# Designing a nanobody against a Tessaracoccus HEPN domain protein

The target is a SAV-6107-like HEPN domain-containing protein from Tessaracoccus.

Target sequence: MATTDPTPRPADRYVHAHRQAEQVALKVISASPRRFRGRHDVWELLGLVAPELGEWASFFGYLSTRVEVAAAGEHAIISAREADDLARDLERFCVDAARRVRRVGERGAS

Starting nanobody, numbered sequentially along the chain: DVQLQESGGGLVQAGGSLRLSCAASGSVSSLDFMGWWRQAPGKEREFVARIMDSGSILLADSVKGRFTISIDSAENTLALQMNRLKPEDTAVYYCFAYRDRFYWGQGTQVTVSS

The predicted pose of the binder on its target:
């Protein structure tokens, strides 16, 4: 195993945060077996399954193109501040997603 | 709870300018971020701009260089200055804010005629 990992550059932190948000979204979607017409975009499905997360779905969905550009090697388009801001957004999204899971679990027996 | 009220929408010719305002019921300094979304008829809503409490501004590529977002702390308002407007900017513009959750205004119509 490597003895030291390099400090992640802002673009790498940004891409990682967005991918973590995708994983959270996939978990929320997989908890709902609903079938949806149209595109297979994870963010569109999140908004359909969990409308109360729709603002986050729209926001992370909008960022997908920028994430692809950064992941493809255009690292300079992502500042350290932008990466920090997205990490904070991910934290907020995780909190909101967790609230939905608790609410659904509380209603499941009735 | 945060209440948001948009104003400044209207009809403007292509190439013109318009300034939207969003008044907040609580102090804007207590909000994590504020911004604007828009939705044209028959289309999905589209991100326009966001300003963070950190001072970071994110503008959609479609409006970069034409729109400016700012907070006026003295007036306790969020503003969107829209220059060089195009017909494709026609939409209902929604102010949003985040503190503990998202808060939204009612929307204000912007119509850009050719």
């Amino acid at each position: 195993m490597a003895t030291t990992d390099p400090t992640p550059r802002p673009a790498d932190r940004y891409v990682h945060a967005h991918r973590q948000a995708e994983q959270v979204a996939l978990k929320v979607i997989s908890a709902s077996p609903r079938r949806f017409r149209g595109r297979h975009d994870v963010w569109e499905l999140l908004g359909l399954v969990a409308p109360e997360l729709g603002e986050w779905a729209s926001f992370f969905g909008y960022l997908s193109t920028r994430v692809e550009v950064a992941a493809a090697g255009e690292h300079a388009i992502i500042s350290a501040r932008e990466a920090d801001d997205l990490a904070r957004d991910l934290e907020r999204f995780c909190v909101d997603a967790a609230r939905r899971v608790r609410r659904v679990g509380e209603r499941g027996a009735s | 709870d945060v209440q948001l009220q948009e104003s400044g929408g209207g009809l403007v010719q292509a190439g013109g300018s318009l300034r939207l305002s969003c008044a907040a019921s609580g102090s804007v300094s207590s909000l994590d971020f504020m911004g604007w979304w828009r939705q044209a008829p028959g289309k999905e809503r589209e991100f326009v701009a966001r300003i963070m409490d950190s001072g970071s501004i994110l503008l959609a590529d479609s409006v970069k260089g034409r729109f400016t977002i700012s907070i006026d702390s003295a007036e306790n308002t969020l503003a969107l200055q829209m220059n060089r407007l195009k017909p494709e900017d026609t939409a209902v513009y929604y102010c949003f804010a985040y503190r503990d959750r998202f808060y939204w205004g009612q929307g204000t119509q912007v119509t850009v005629s050719s």

All structures and binding effects here are computed predictions, not measurements.

1. Predicted binding after Phe33Gly is far worse than that of the starting nanobody, our current lead. In CDR1, Phe33 rests against the target's Trp56 and Arg92. Glycine has no side chain to fill that space and makes the loop more flexible, either of which may explain why no reliable pose emerges.

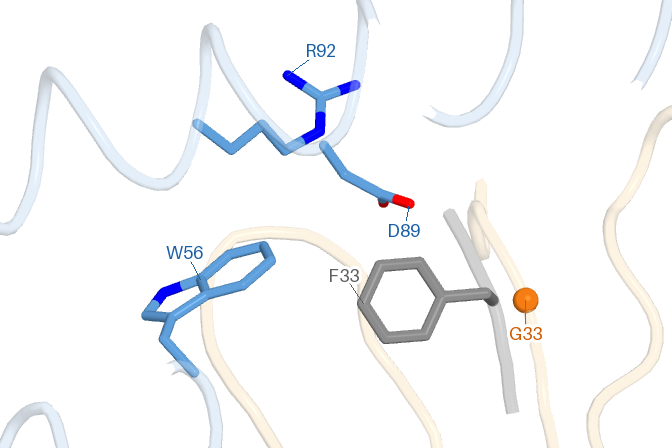
Phe33Gly, with the old side chain in gray, the new residue in orange and target Trp56, Asp89 and Arg92 in blue. Throughout, dashed lines are the polar contacts of just the one model drawn; the text follows the consensus of the predictions, so the two can differ.

2. Carrying Arg50Asn, the modelled complex appears far less stable than the current lead. Arg50 in CDR2 lies against target Phe59 and forms a salt bridge with target Asp89. Short, neutral asparagine probably replaces neither interaction, and the nanobody's placement becomes uncertain.

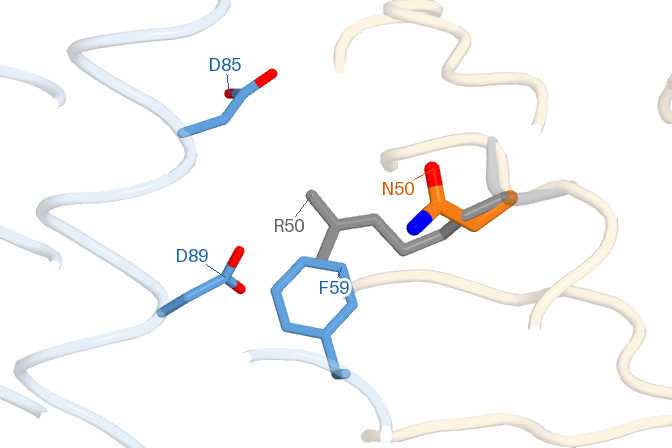
Arg50Asn overlaid on the earlier pose, with target Phe59, Asp85 and Asp89.

3. Phe33Tyr produces looser predicted binding than the current lead. The added hydroxyl hydrogen-bonds to target Asp89, but the ring leaves target Trp56 and Arg92, and binder Leu58 replaces Arg50 against target Phe59. The new bond apparently does not repay the lost packing, so Phe33 stays.

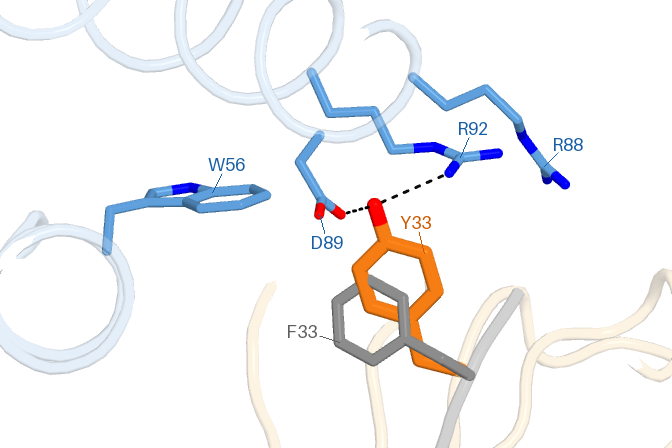
Phe33Tyr beside target Trp56, Arg88, Asp89 and Arg92.

4. Computed affinity after Arg50Thr stands far below that of the current lead. As with asparagine, no convincing pose forms. Both results suggest that this position needs a long, positive side chain to reach the target's Phe59 and Asp89.

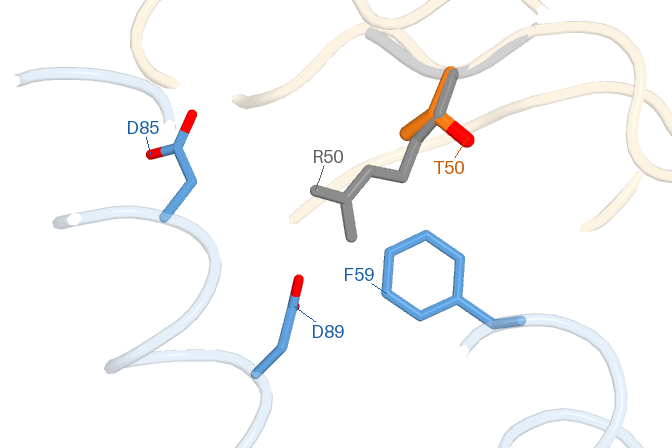
Arg50Thr overlaid on the earlier pose, with target Phe59, Asp85 and Asp89.

5. Binding after Asp32Ser/Ser54Gly/Phe102Arg is predicted to be far worse than the current lead's. The mutations remove Asp32's salt bridge to target Arg92, Ser54's hydrogen bond to target Asp85, and the CDR3 ring that sits against target Glu55 and Trp56. The pose is unresolved, and no single mutation can be blamed.

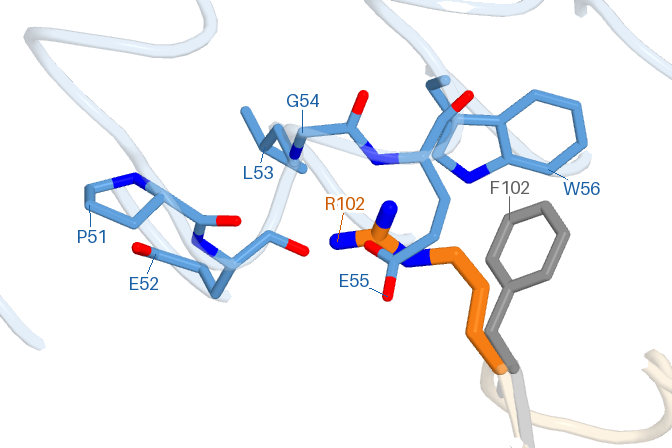
Phe102Arg overlaid on the earlier pose, beside target Pro51 through Trp56.

6. With Phe102Leu, the modelled complex looks far less stable than the current lead. Leucine still touches target Trp56 but loses Glu55. The nanobody also shifts, separating its Trp37, Arg50 and Met52 from target Ser58, Phe59 and Asp85, respectively. The broad phenylalanine ring may help seat the whole interface.

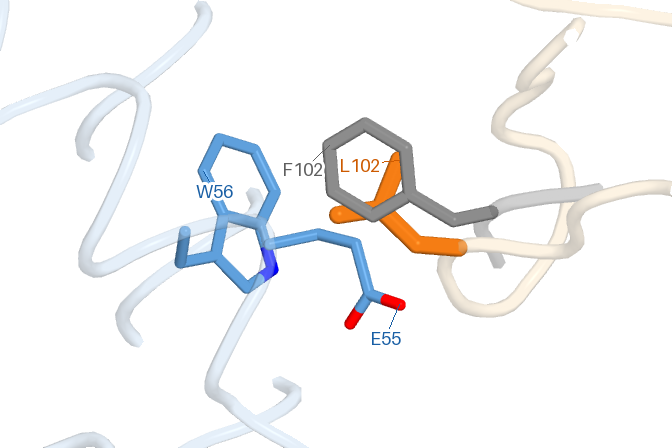
Phe102Leu beside target Glu55 and Trp56.

7. Tyr98His gives predicted binding roughly equivalent to the current lead's. In CDR3, histidine preserves tyrosine's contact with target Trp56 and hydrogen bond to Asp96, so a polar ring may suffice. Target Arg92 loses its packing with binder residues 98 and 33 but gains a salt bridge to binder Asp53. Tyr98 is retained.

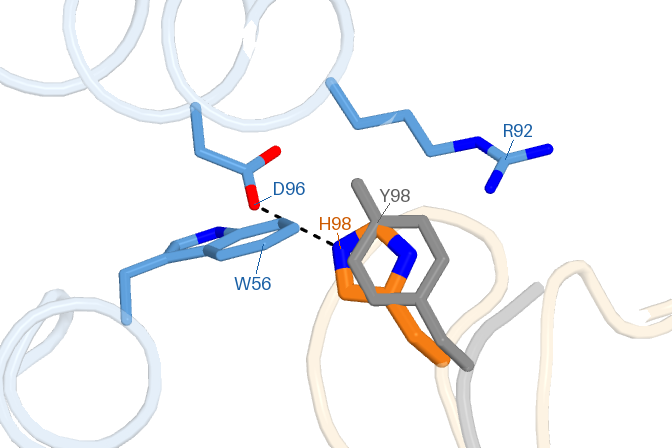
Tyr98His beside target Trp56, Arg92 and Asp96.

8. Expected affinity after Asp32Arg/Asp53Ser/Phe102Trp falls far below that of the current lead. The binder gives up its salt bridges to target Arg92 and Arg88, and no dependable pose remains. A positive charge near those arginines could add repulsion, and tryptophan could crowd target Glu55 and Trp56, but these effects cannot be separated.

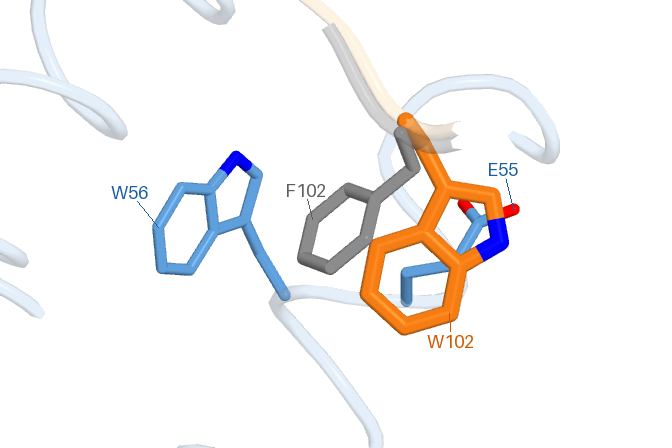
Phe102Trp overlaid on the earlier pose, with target Glu55 and Trp56.

9. Predicted binding after Asp32Tyr/Met52His/Ser56Trp is better than the current lead's, and all three mutations carry forward. Tyr32 trades a salt bridge for packing along target Arg88, Asp89 and Arg92, with hydrogen bonds to Asp89 and the helix backbone. In CDR2, His52 exchanges contact with target Asp85 for a hydrogen bond to Asp89. The binder's new Trp56 covers target Glu82 and Asp85, where serine touched Arg81 and bonded to Asp85. Together, the rings may cover this charged helix more fully.

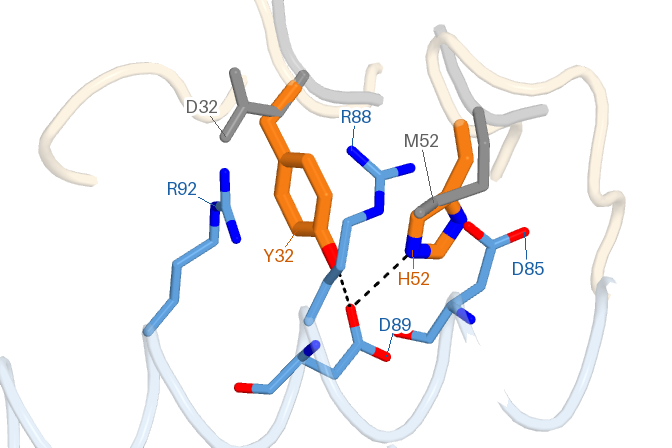
Asp32Tyr/Met52His beside target Asp85, Arg88, Asp89 and Arg92.

10. Carrying Tyr32Ile, the computed complex appears less stable than the current lead, which keeps its place. Isoleucine touches only target Arg92, giving up tyrosine's hydrogen bonds and its packing against Arg88 and Asp89. A side chain that branches so near the backbone may fit this helix poorly.

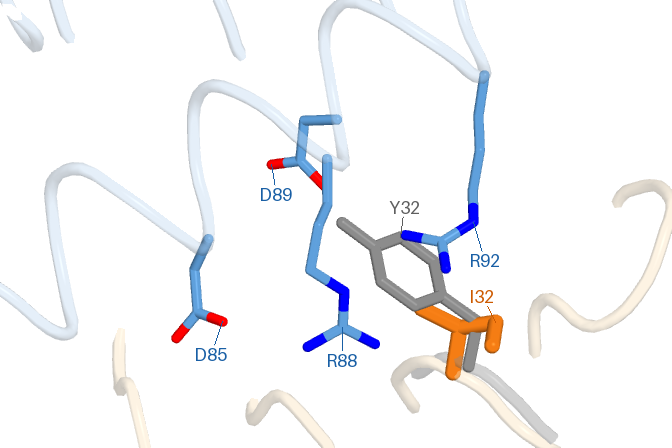
Tyr32Ile beside target Asp85, Arg88, Asp89 and Arg92.

11. Tyr32Glu/Arg50Lys/Leu58Ile produces far looser predicted binding than the current lead. The new residues' contacts do not explain this: Glu32 forms salt bridges with target Arg88 and Arg92, Lys50 keeps arginine's partners, and Ile58 in CDR2 swaps target Leu63 for Phe59. The cost may lie elsewhere, as binder Phe33, Trp37 and Phe47 all lose touch with target Phe59.

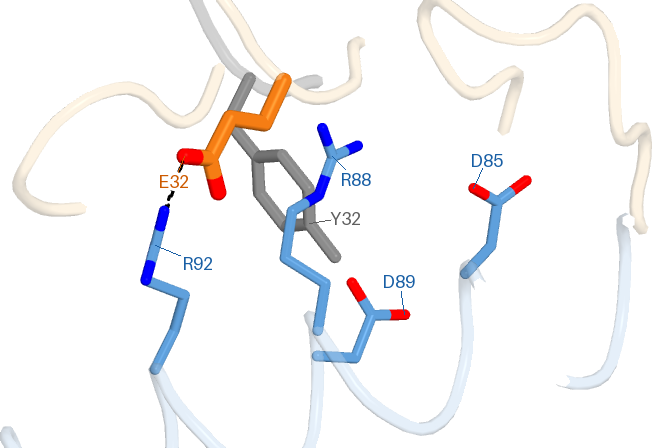
Tyr32Glu beside target Asp85, Arg88, Asp89 and Arg92.

12. Modelled affinity after Tyr32His/His52Leu/Trp56Ser stands far below that of the current lead. His32 and Leu52 touch target Arg92 and Asp85, respectively, without the earlier hydrogen bonds to Asp89. Binder Ser56 meets target Arg81 instead of Glu82 and Asp85. The pose moves and packing around target Phe59 thins, plausibly a combined effect.

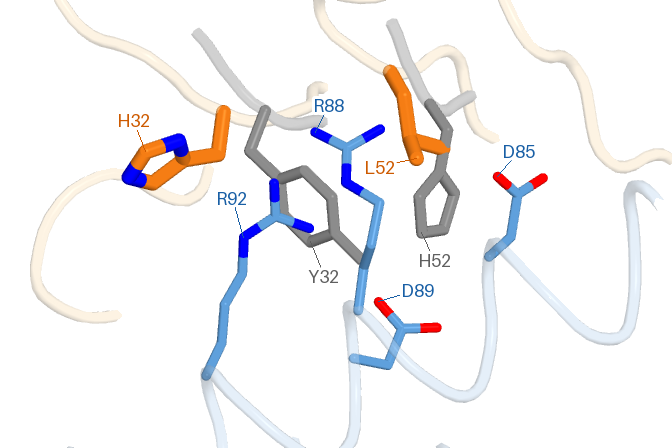
Tyr32His/His52Leu beside target Asp85, Arg88, Asp89 and Arg92.

13. Binding after Val28Ile/Tyr32His/Ser54Asp is expected to be worse than the current lead's. Position 28 in CDR1 makes no lasting contact either way, and His32 again reaches only target Arg92. Asp54 replaces serine's hydrogen bonds to target Arg81 and Asp85 with a salt bridge to Arg81. Binder Phe33 also leaves target Trp56 and Phe59, which may contribute.

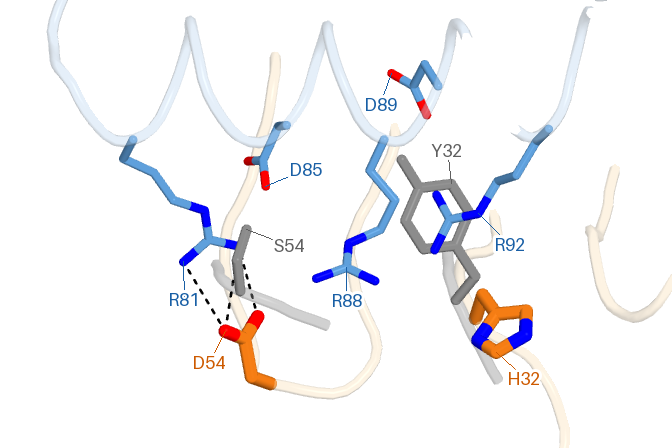
Tyr32His/Ser54Asp beside target Arg81, Asp85, Arg88, Asp89 and Arg92.

14. With Tyr32Trp/Gly55Ala/Asp100Glu, the predicted complex appears far less stable than the current lead. Gly55 in CDR2 only grazes target Arg81, as Asp100 in CDR3 does target Asp96 and Arg99. Tryptophan may be too bulky for Tyr32's site, or alanine may strain the CDR2 turn, but without a trustworthy pose the cause stays open.

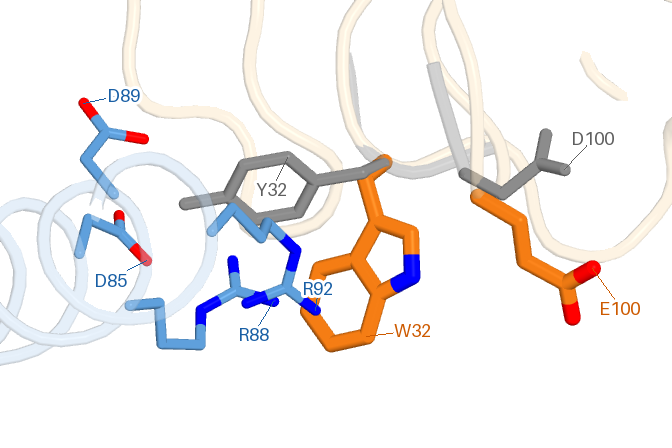
Tyr32Trp/Asp100Glu overlaid on the earlier pose, with target Asp85, Arg88, Asp89 and Arg92.

15. Tyr32Leu produces tighter predicted binding than the current lead and is kept. Leucine sheds tyrosine's hydrogen bonds and simply leans on target Arg88, while binder Trp56 gains a hydrogen bond to target Glu82. Leucine's shape may suit the nonpolar stem of Arg88, which isoleucine misses, though the contacts only partly explain the gain.

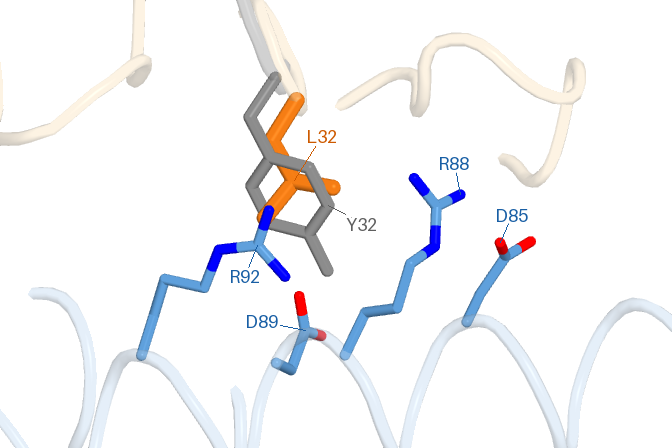
Tyr32Leu beside target Asp85, Arg88, Asp89 and Arg92.

16. Computed affinity after Ser54Asp lies far below that of the current lead, so serine stays. Aspartate again pairs with target Arg81 at the expense of hydrogen bonds to Arg81 and Asp85. The nanobody shifts, pulling Leu32 off target Arg88 and Phe33 off target Trp56 and Phe59. Repulsion from target Asp85 is a plausible cause.

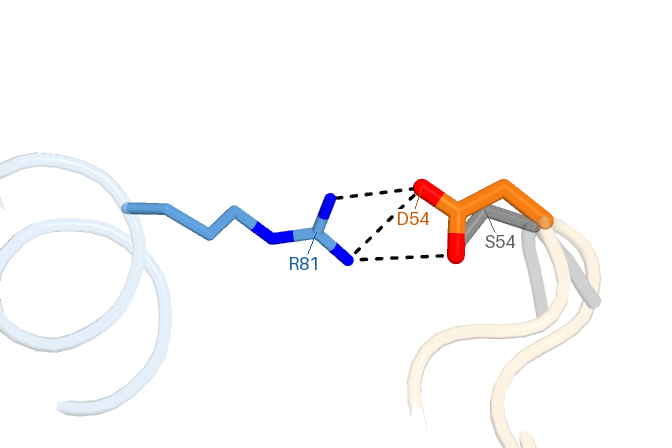
Ser54Asp beside target Arg81, with the previous binder overlaid on the new pose.

The best overall is design 15, which carries Asp32Leu/Met52His/Ser56Trp and is predicted to bind far better than the starting nanobody.

Final sequence: DVQLQESGGGLVQAGGSLRLSCAASGSVSSLLFMGWWRQAPGKEREFVARIHDSGWILLADSVKGRFTISIDSAENTLALQMNRLKPEDTAVYYCFAYRDRFYWGQGTQVTVSS

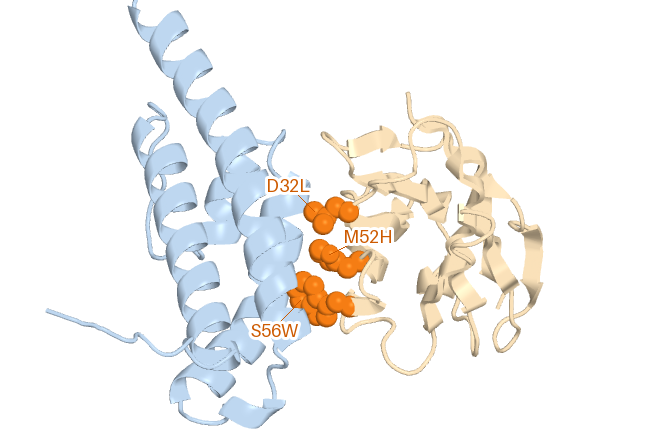
The final complex, with the target in pale blue, the binder in pale orange and the mutated side chains as orange spheres.

The predictions favor a binder that surrounds the target's Trp56, Phe59 and Tyr62 with aromatic and nonpolar side chains. Binder Phe33 and Phe102 appear central, supported by Trp37, Phe47, Leu58 and Phe96. Position 98 accepts either tyrosine or histidine, both rings that can hydrogen-bond to target Asp96.

Along the target's charged helix, they favor binder Arg50 to span target Phe59 and Asp89, a small, neutral Ser54 to bond with target Asp85, and Leu32 against target Arg88, which also pairs with binder Asp53. The binder's His52 and Trp56 add hydrogen bonds and coverage, although their separate contributions are untested.

The changes to avoid are glycine or tyrosine at binder position 33, leucine at 102, short neutral residues at 50, isoleucine at 32 and aspartate at 54. Above all, the predictions discourage gaining a salt bridge or hydrogen bond at the cost of aromatic packing on the target's Trp56 and Phe59.